The target is a DUF1292 domain-containing protein: MDPFNIKTGFGEHEVTLTILPHENGYYKVIYFGGVLGAVRYENDTDLWEVVPPEEVEAGDLPLYQDDLSGDRLKIVLDEETVDEIGEEIEQMINQK

The starting binder is a nanobody, numbered sequentially along its chain: EVQLVESGGGLVQAGGSLRLSCVASGITSLSNYLAWYRQPPGNERDWVATISDGETYYADSVKGRFTVSRDNAKNTLYLQMNSLEPEDTATYYCWDLLYEIWGQGTLVTVSS

Structure prediction before any mutation:
Amino acid sequence: MDPFNIKTGFGEHEVTLTILPHENGYYKVIYFGGVLGAVRYENDTDLWEVVPPEEVEAGDLPLYQDDLSGDRLKIVLDEETVDEIGEEIEQMINQK
Amino acid sequence: EVQLVESGGGLVQAGGSLRLSCVASGITSLSNYLAWYRQPPGNERDWVATISDGETYYADSVKGRFTVSRDNAKNTLYLQMNSLEPEDTATYYCWDLLYEIWGQGTLVTVSS
């Protein structure tokens, strides 16, 4: 499955995330070369949710580590952020 | 049978420059989602730079000194490394996210 970029906003800031679809039906979220985590649409709740870390197959990529300078926007996969990521994923999927 | 092959590594003095190359064999072209990682001796593999669908990103430790690029006509990914420091000593790997494959790596050693 092909990876794709999405953009999500935080006030006046915008970040680019790379999304890697996984065959188990979730999407890995990649930020600055590392895996932040993964998200999945849950049919039971009709919401996008964070995949528990123990269910995520990290593969060969490292887990995301914060940079030493602290200049990078911190991305936390909270409910609002996951909703925005899910909306962007849906837009990419529906174009197919 | 798909392989990525890095080249261009070597021994260089601090302050010097190197350009690394990465080519693919067994496929018609590199994908649009490529990155460089490096593994310093005795350490884990660290992300260095990404060129992804025409956008470039860099680790803070290399920003301003390294440039990632690709030449679509030559099907080649490049990493231009300037102002090298001993801390840049590592084996450098290219990664194609679509095929989820690594190369064998090319060693860069920066002497003080």

Every structure and binding outcome here is computed from a modeled interface, not measured.

Trial 1 makes the binder replacements Ser52Gly, Tyr57Leu and Leu97Lys, and predicted binding is far weaker. Originally, Ser52 and Tyr57 in CDR2 hydrogen-bond to target Asn5 and Thr16 respectively, while Leu97 in CDR3 rests against target Pro3, Leu20 and Ile30. The variant cannot be placed reliably, but removing hydroxyls and bringing charge to a nonpolar patch are both plausible costs. The starting sequence remains the working design.

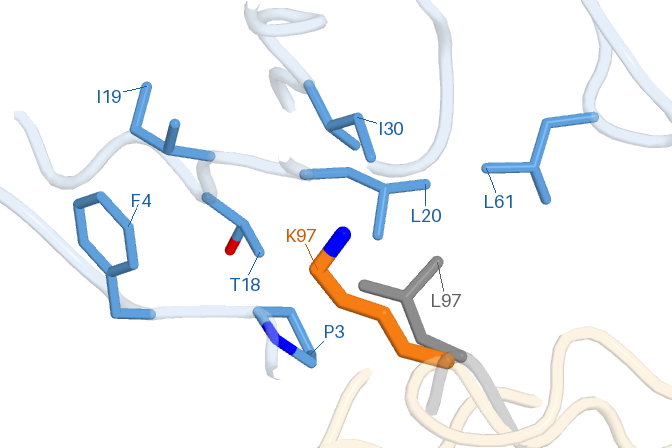
Leu97Lys is laid onto the earlier pose near target Pro3, Leu20 and Ile30, with the old side chain gray, the new one orange and target residues blue. These views use one predicted model apiece and draw its polar contacts as dashes; some don't hold up in repeat predictions, and the text doesn't count them.

Trial 2 combines Tyr33Phe, Leu98Ala and Glu100Asp, leaving predicted binding about the same. In CDR1, Phe33 keeps the tyrosine's contacts with target Pro3 and Phe4 and adds Thr18. In CDR3, Ala98 holds target Pro3 but loses Asp2, Asp100 gives up a faint contact with target Leu20, and the unchanged Leu97 loses its packing. Gains and losses may cancel, and nothing is carried forward.

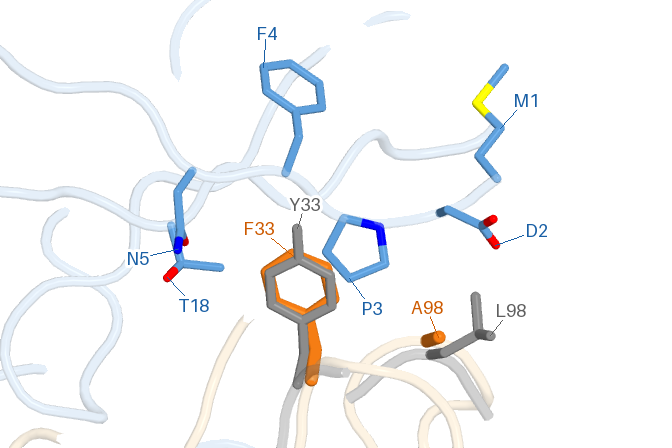
Tyr33Phe and Leu98Ala are shown with target Asp2, Pro3, Phe4 and Thr18.

Trial 3, Tyr57Asp with Leu98Val, roughly matches the working design in silico. Asp57 loses the tyrosine's hydrogen bond and packing with target Thr16, and Val98 reaches target Pro3 but no longer Asp2. The binder's Asp60 also loses a hydrogen bond to target Ser69. These contacts seem dispensable here, but the replacements are not kept.

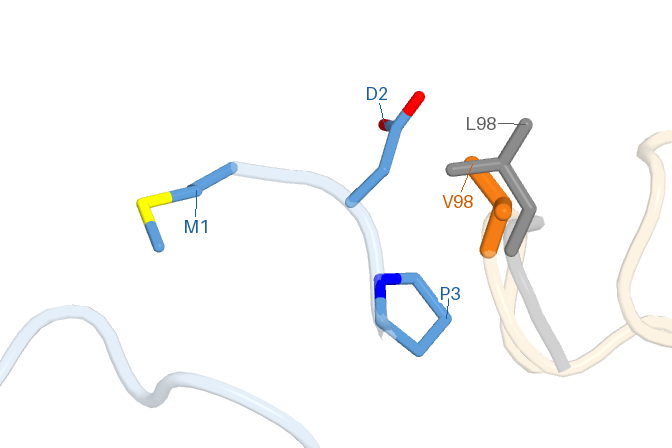
Leu98Val is shown beside target Met1, Asp2 and Pro3.

With Tyr33Leu and Glu55Gln, trial 4 is predicted to bind far worse. It removes the ring lying against target Pro3 and Phe4, and neutralizes a CDR2 glutamate that forms a salt bridge with target Lys7 and a hydrogen bond with Thr16. Glutamine can hydrogen-bond but cannot form an ion pair. With no dependable model of the new complex, either replacement could be responsible, and both are dropped.

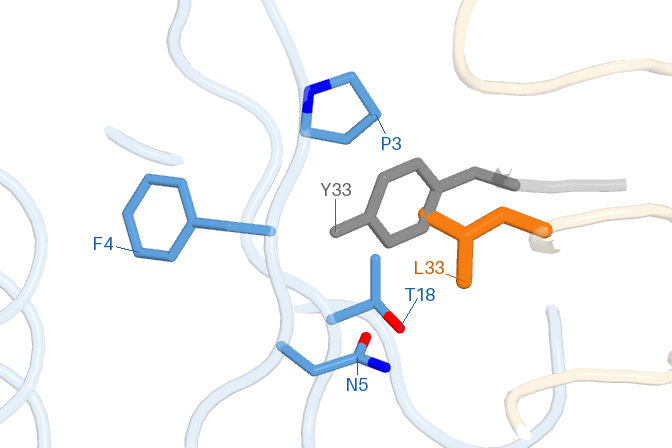
Tyr33Leu appears with target Pro3, Phe4, Asn5 and Thr18.

Trial 5 introduces Asp53Thr, Glu55Leu and Trp95Glu, and underperforms heavily in silico. Binder Asp53 only grazes target Asn5, but Glu55 pairs with target Lys7, and Trp95 in CDR3 lies against target Asp60 and Leu61. The new contacts are uncertain. Losing the salt bridge and swapping a broad ring for a carboxylate beside an acidic residue could both hurt. The working design stands.

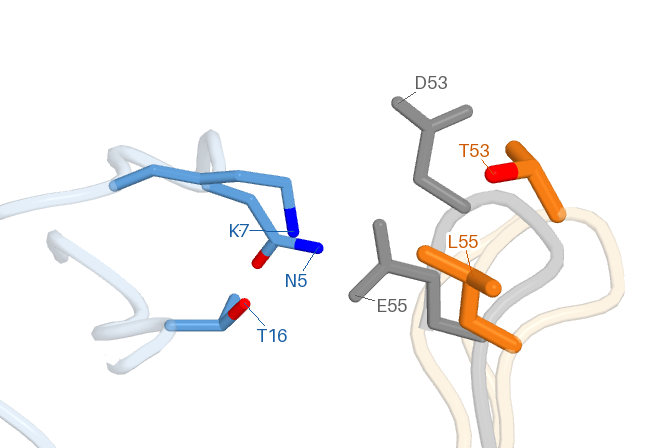
Glu55Leu and Asp53Thr are laid onto the earlier pose near target Asn5, Lys7 and Thr16.

Trial 6 makes Leu30Ser and Glu100Gln, and predicted binding is far stronger. Binder position 30 in CDR1 has no lasting target contact before or after. Gln100 settles against target Leu20, which the glutamate only brushed, perhaps because a neutral amide is easier to place beside a hydrocarbon. Elsewhere, binder Asp53 gains a hydrogen bond to target Asn5, Tyr33 leaves target Pro3 and Phe4, and Tyr57 loses its hydrogen bond to target Thr16. These mixed changes do not fully explain so large a gain. Both replacements enter the working design.

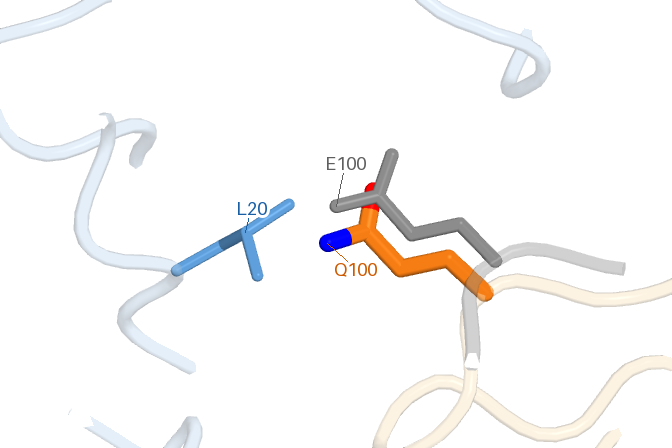
Glu100Gln is shown next to target Leu20.

Leu34Asn and Leu97Pro, in trial 7, make predicted binding much weaker. Pro97 retains target Pro3 but loses Leu20 and Ile30, and binder Trp95 comes away from target Asp60. Proline has less reach than leucine and may reshape the loop. Binder position 34 stays out of contact, so any effect there is probably indirect, perhaps through the nanobody's core. Neither is retained.

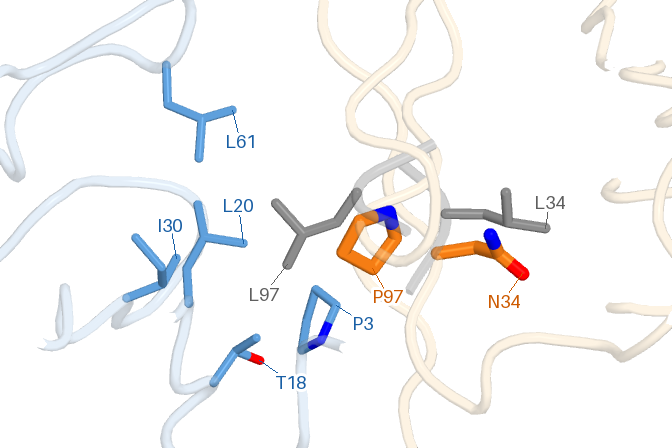
Leu97Pro and Leu34Asn appear with target Pro3, Leu20, Ile30 and Leu61.

Trial 8 brings Tyr33Phe, Tyr58His and Leu98Thr, and outperforms the working design in silico. Where Tyr33 had come to touch only target Thr18, Phe33 also meets Pro3, Phe4 and Asn5. Thr98 trades target Asp2 for Pro3, and His58 drops glancing contacts with target Phe32 and Arg72. New hydrogen bonds join binder Ser52 to target Asn5, through backbone, and to Thr18, and binder Tyr57 to target Thr16, while binder Asp53 loses its bond to Asn5. Shedding the hydroxyl may let the ring and neighboring CDR2 sit better, though no replacement is tested alone. All three are kept.

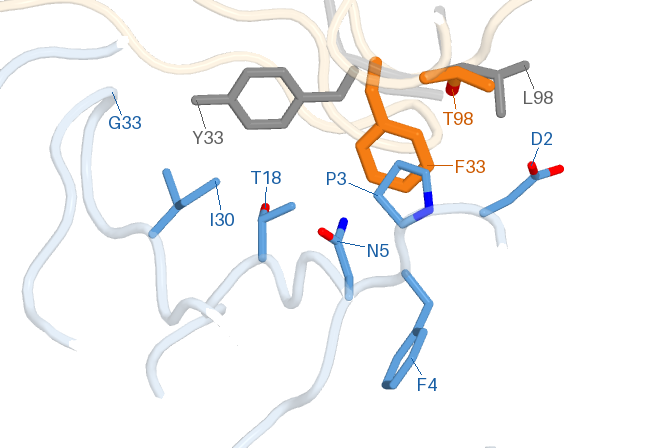
Tyr33Phe and Leu98Thr are shown among target Asp2, Pro3, Phe4, Asn5 and Thr18.

Trial 9 tries Phe33Gln and Glu55Tyr, and the variant is predicted to bind far worse. Gln33 hydrogen-bonds to target Asn5 but supplies none of the ring's packing, and Tyr55 engages neither target Lys7 nor Thr16. The hydrogen bonds just gained by binder Ser52 and Tyr57 disappear. Binder Asp60 finds a salt bridge with target Arg72 while nearing the like-charged Asp71. The new polar contacts apparently cannot repay the losses, and the variant is set aside.

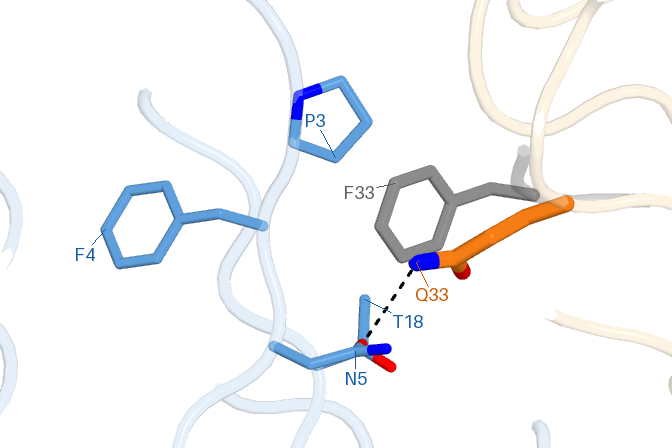
Phe33Gln is drawn with target Pro3, Phe4, Asn5 and Thr18.

In trial 10, Phe33Leu, Asp53Ser and Thr98Val sharply weaken predicted binding. No trustworthy arrangement emerges to show what becomes of the old contacts, which center on target Pro3 through Asn5. Valine at binder position 98 was tolerated in trial 3, whereas leucine at 33 again accompanies a large loss, suggesting that this surface prefers a flat ring to a branched chain. The working design is unchanged.

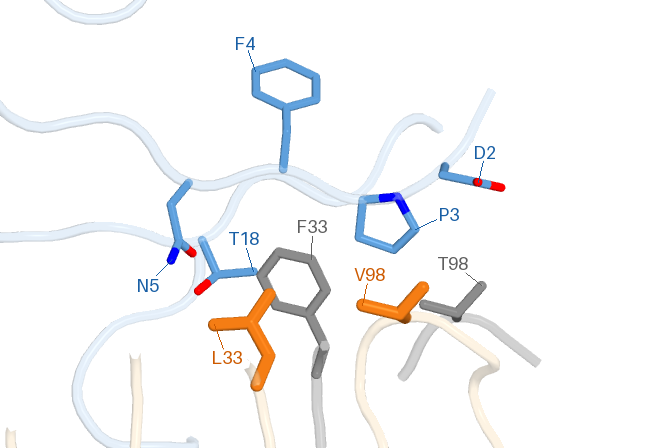
Phe33Leu and Thr98Val appear beside target Asp2, Pro3, Phe4, Asn5 and Thr18.

Trial 11, with Ser52Thr, Glu55Thr and Tyr57Asn, underperforms in silico. Thr52 preserves the hydrogen bonds to target Asn5 but not Thr18. Thr55, short and uncharged, loses target Lys7 and Thr16, while Asn57 still lies against target Phe32 without bonding to Thr16. Keeping a small hydroxyl side chain at binder position 52 may limit the damage, but none of these is adopted.

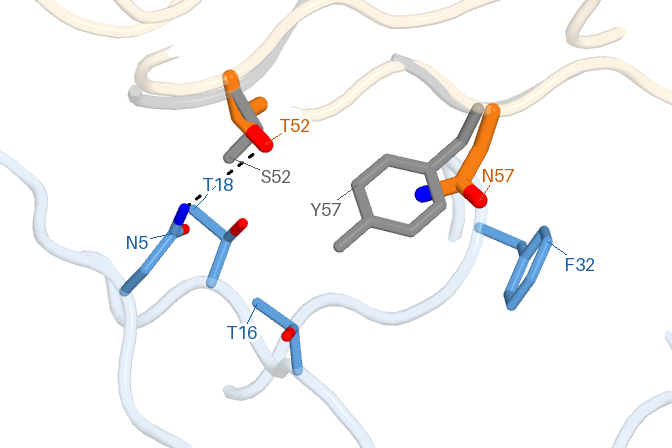
Ser52Thr and Tyr57Asn are shown with target Asn5, Thr16, Thr18 and Phe32.

Trial 12 makes Ser52Val, Thr98Val and Gln100Gly, and predicted binding is far weaker. Valine lacks the hydroxyl that suits Ser52 to target Asn5 and Thr18. Binder Thr98 had touched target Pro3, and glycine removes a side chain that by now only skims target Leu20 and Asp60. The modeled complex is too uncertain to read, so lost hydrogen bonding is only a likely contributor. The variant is discarded.

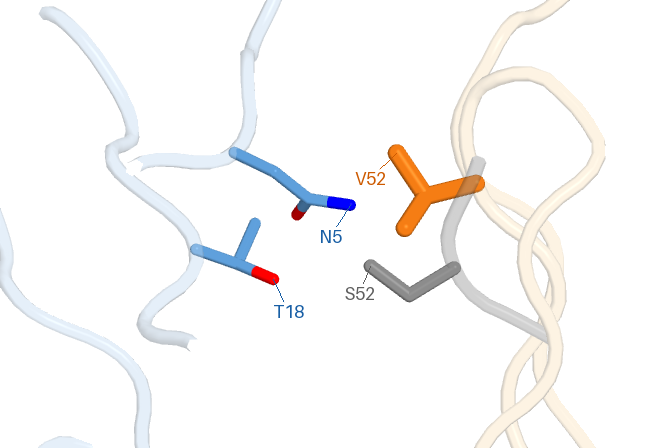
Ser52Val is drawn beside target Asn5 and Thr18.

Asn32Asp, Thr98Glu and Tyr99Arg, in trial 13, leave predicted binding essentially unchanged. Binder positions 32 and 99 form no stable target contact in either version. Glu98 maintains the packing against target Pro3 while bringing its negative charge near Asp2. Position 98 seems permissive, though the other replacements could mask some repulsion. The working design stays as it is.

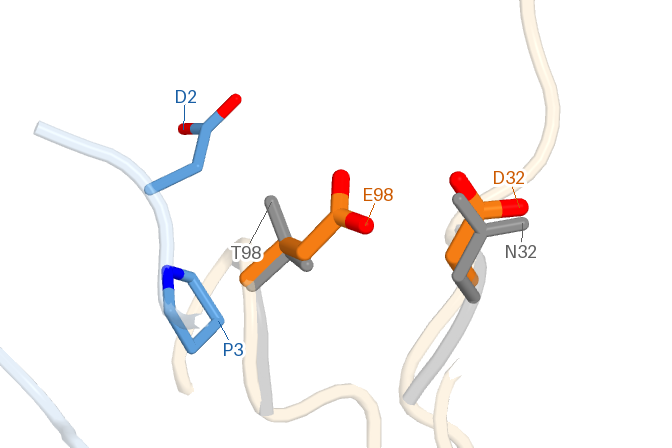
Thr98Glu and Asn32Asp appear with target Asp2 and Pro3.

Trial 14 pairs Ser52His with Tyr57Asp and is predicted to bind much worse. His52 still hydrogen-bonds to target Asn5 but loses the backbone bond and the bond to Thr18, and Asp57 leaves target Thr16 and Phe32. Binder Glu55 also loses target Thr16, and Leu97 loses target Pro3 and Leu20, although binder Asp60 gains a salt bridge to target Arg72. Since Tyr57Asp was tolerated in an earlier background, histidine's bulk is the likelier cause. Neither is kept.

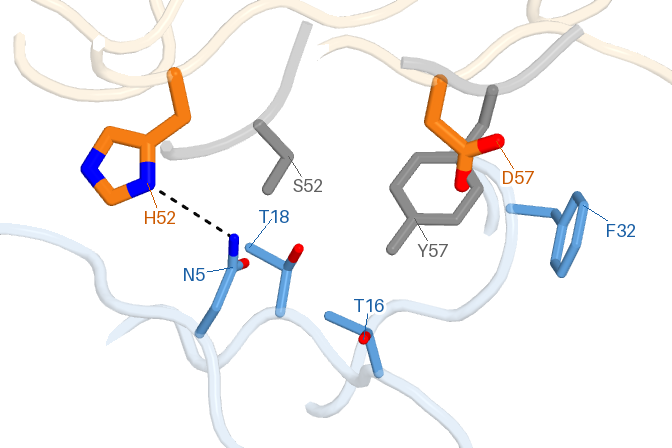
Ser52His and Tyr57Asp are shown near target Asn5, Thr16, Thr18 and Phe32.

Trial 15 introduces Phe33His, Asp53Glu and Ala59Gly, and predicted binding is stronger. His33 stays against target Pro3 and Phe4, gives up Asn5 and Thr18, and adds a hydrogen bond to the Pro3 backbone. The longer Glu53 lies against target Asn5 and bonds to its backbone, where aspartate hardly reached. Binder position 59 remains at the fringe of target Arg72. A polar ring and extra reach plausibly help by engaging the target's main chain, though their shares cannot be separated. All three join the working design.

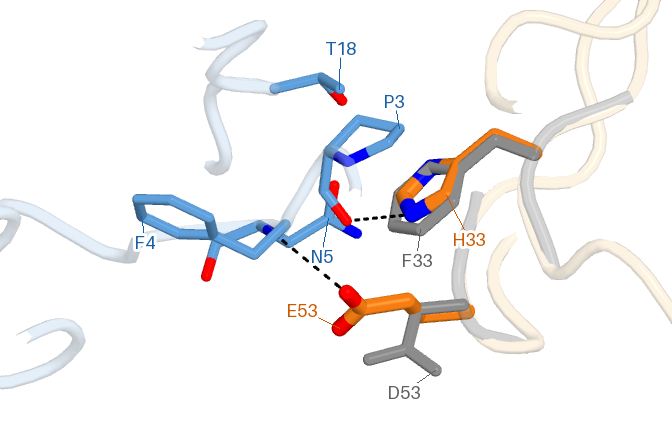
Phe33His and Asp53Glu are drawn with target Pro3, Phe4, Asn5 and Thr18.

Trial 16 applies His33Tyr, Gly59Ala and Gln100Arg, and underperforms by a wide margin in silico. Tyr33 touches target Thr18 instead of Pro3 and Phe4, binder Ser52 loses its backbone bond with target Asn5, and Thr98 loses target Pro3. Ala59 still only grazes target Arg72. Arg100 gains packing with target Leu20 and a hydrogen bond to the Pro21 backbone, apparently too little to offset the disruption around the larger ring. None is carried forward.

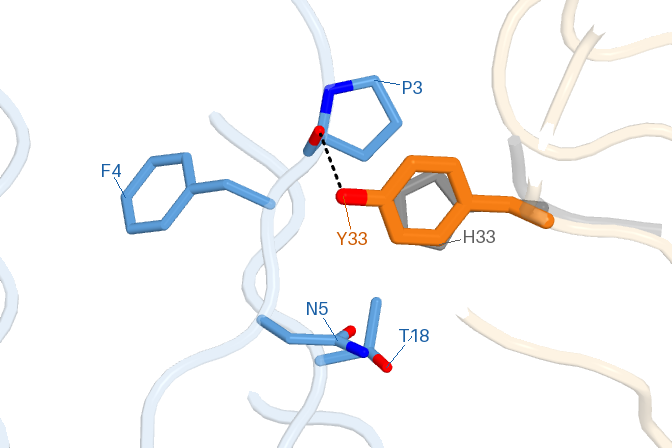
His33Tyr appears with target Pro3, Phe4, Asn5 and Thr18.

The best design overall comes from trial 15, has a confidently modeled interface and is predicted to bind far better than the start. It carries Leu30Ser, Tyr33His, Asp53Glu, Tyr58His, Ala59Gly, Leu98Thr and Glu100Gln: EVQLVESGGGLVQAGGSLRLSCVASGITSSSNHLAWYRQPPGNERDWVATISEGETYHGDSVKGRFTVSRDNAKNTLYLQMNSLEPEDTATYYCWDLTYQIWGQGTLVTVSS

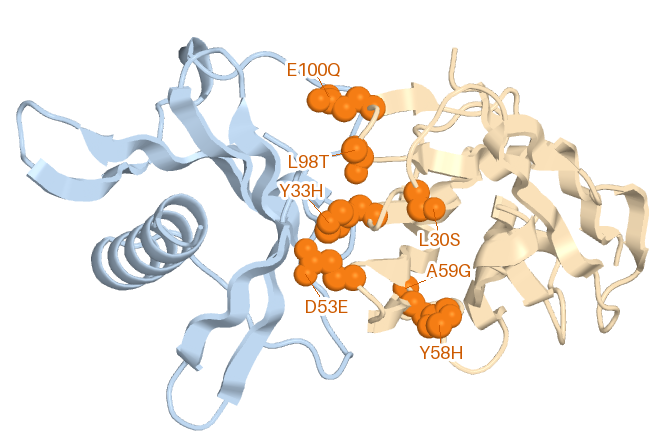
The whole final complex shows the target in pale blue and the binder in pale orange, with side chains that differ from the start as orange spheres.

The predictions favor a binder that combines packing and hydrogen bonding along target Pro3, Phe4 and Asn5, although each preference is inferred from grouped replacements. Binder position 33 does best with a compact aromatic ring, histidine or phenylalanine. Position 52 suits a small serine bonding to target Asn5 and Thr18, position 53 a glutamate that reaches the Asn5 backbone, and position 55 a glutamate paired with target Lys7.

In CDR3, they favor Leu97 against target Pro3, Leu20 and Ile30, Trp95 against target Asp60 and Leu61, and neutral Gln100 near target Leu20, which arrived together with Ser30 in CDR1. The binder's framework aromatics Tyr37, Trp47 and Trp102 together cover target Phe32, Gly33 and Asp60 through Pro62, but were never varied. Binder position 98 accepts diverse side chains, and position 57 can lose its ring in at least one background.

The predictions argue against leucine or glutamine at binder position 33, a bulky or hydroxyl-free residue at 52, loss of the negative charge at 55, an acid at 95, and lysine or proline at 97.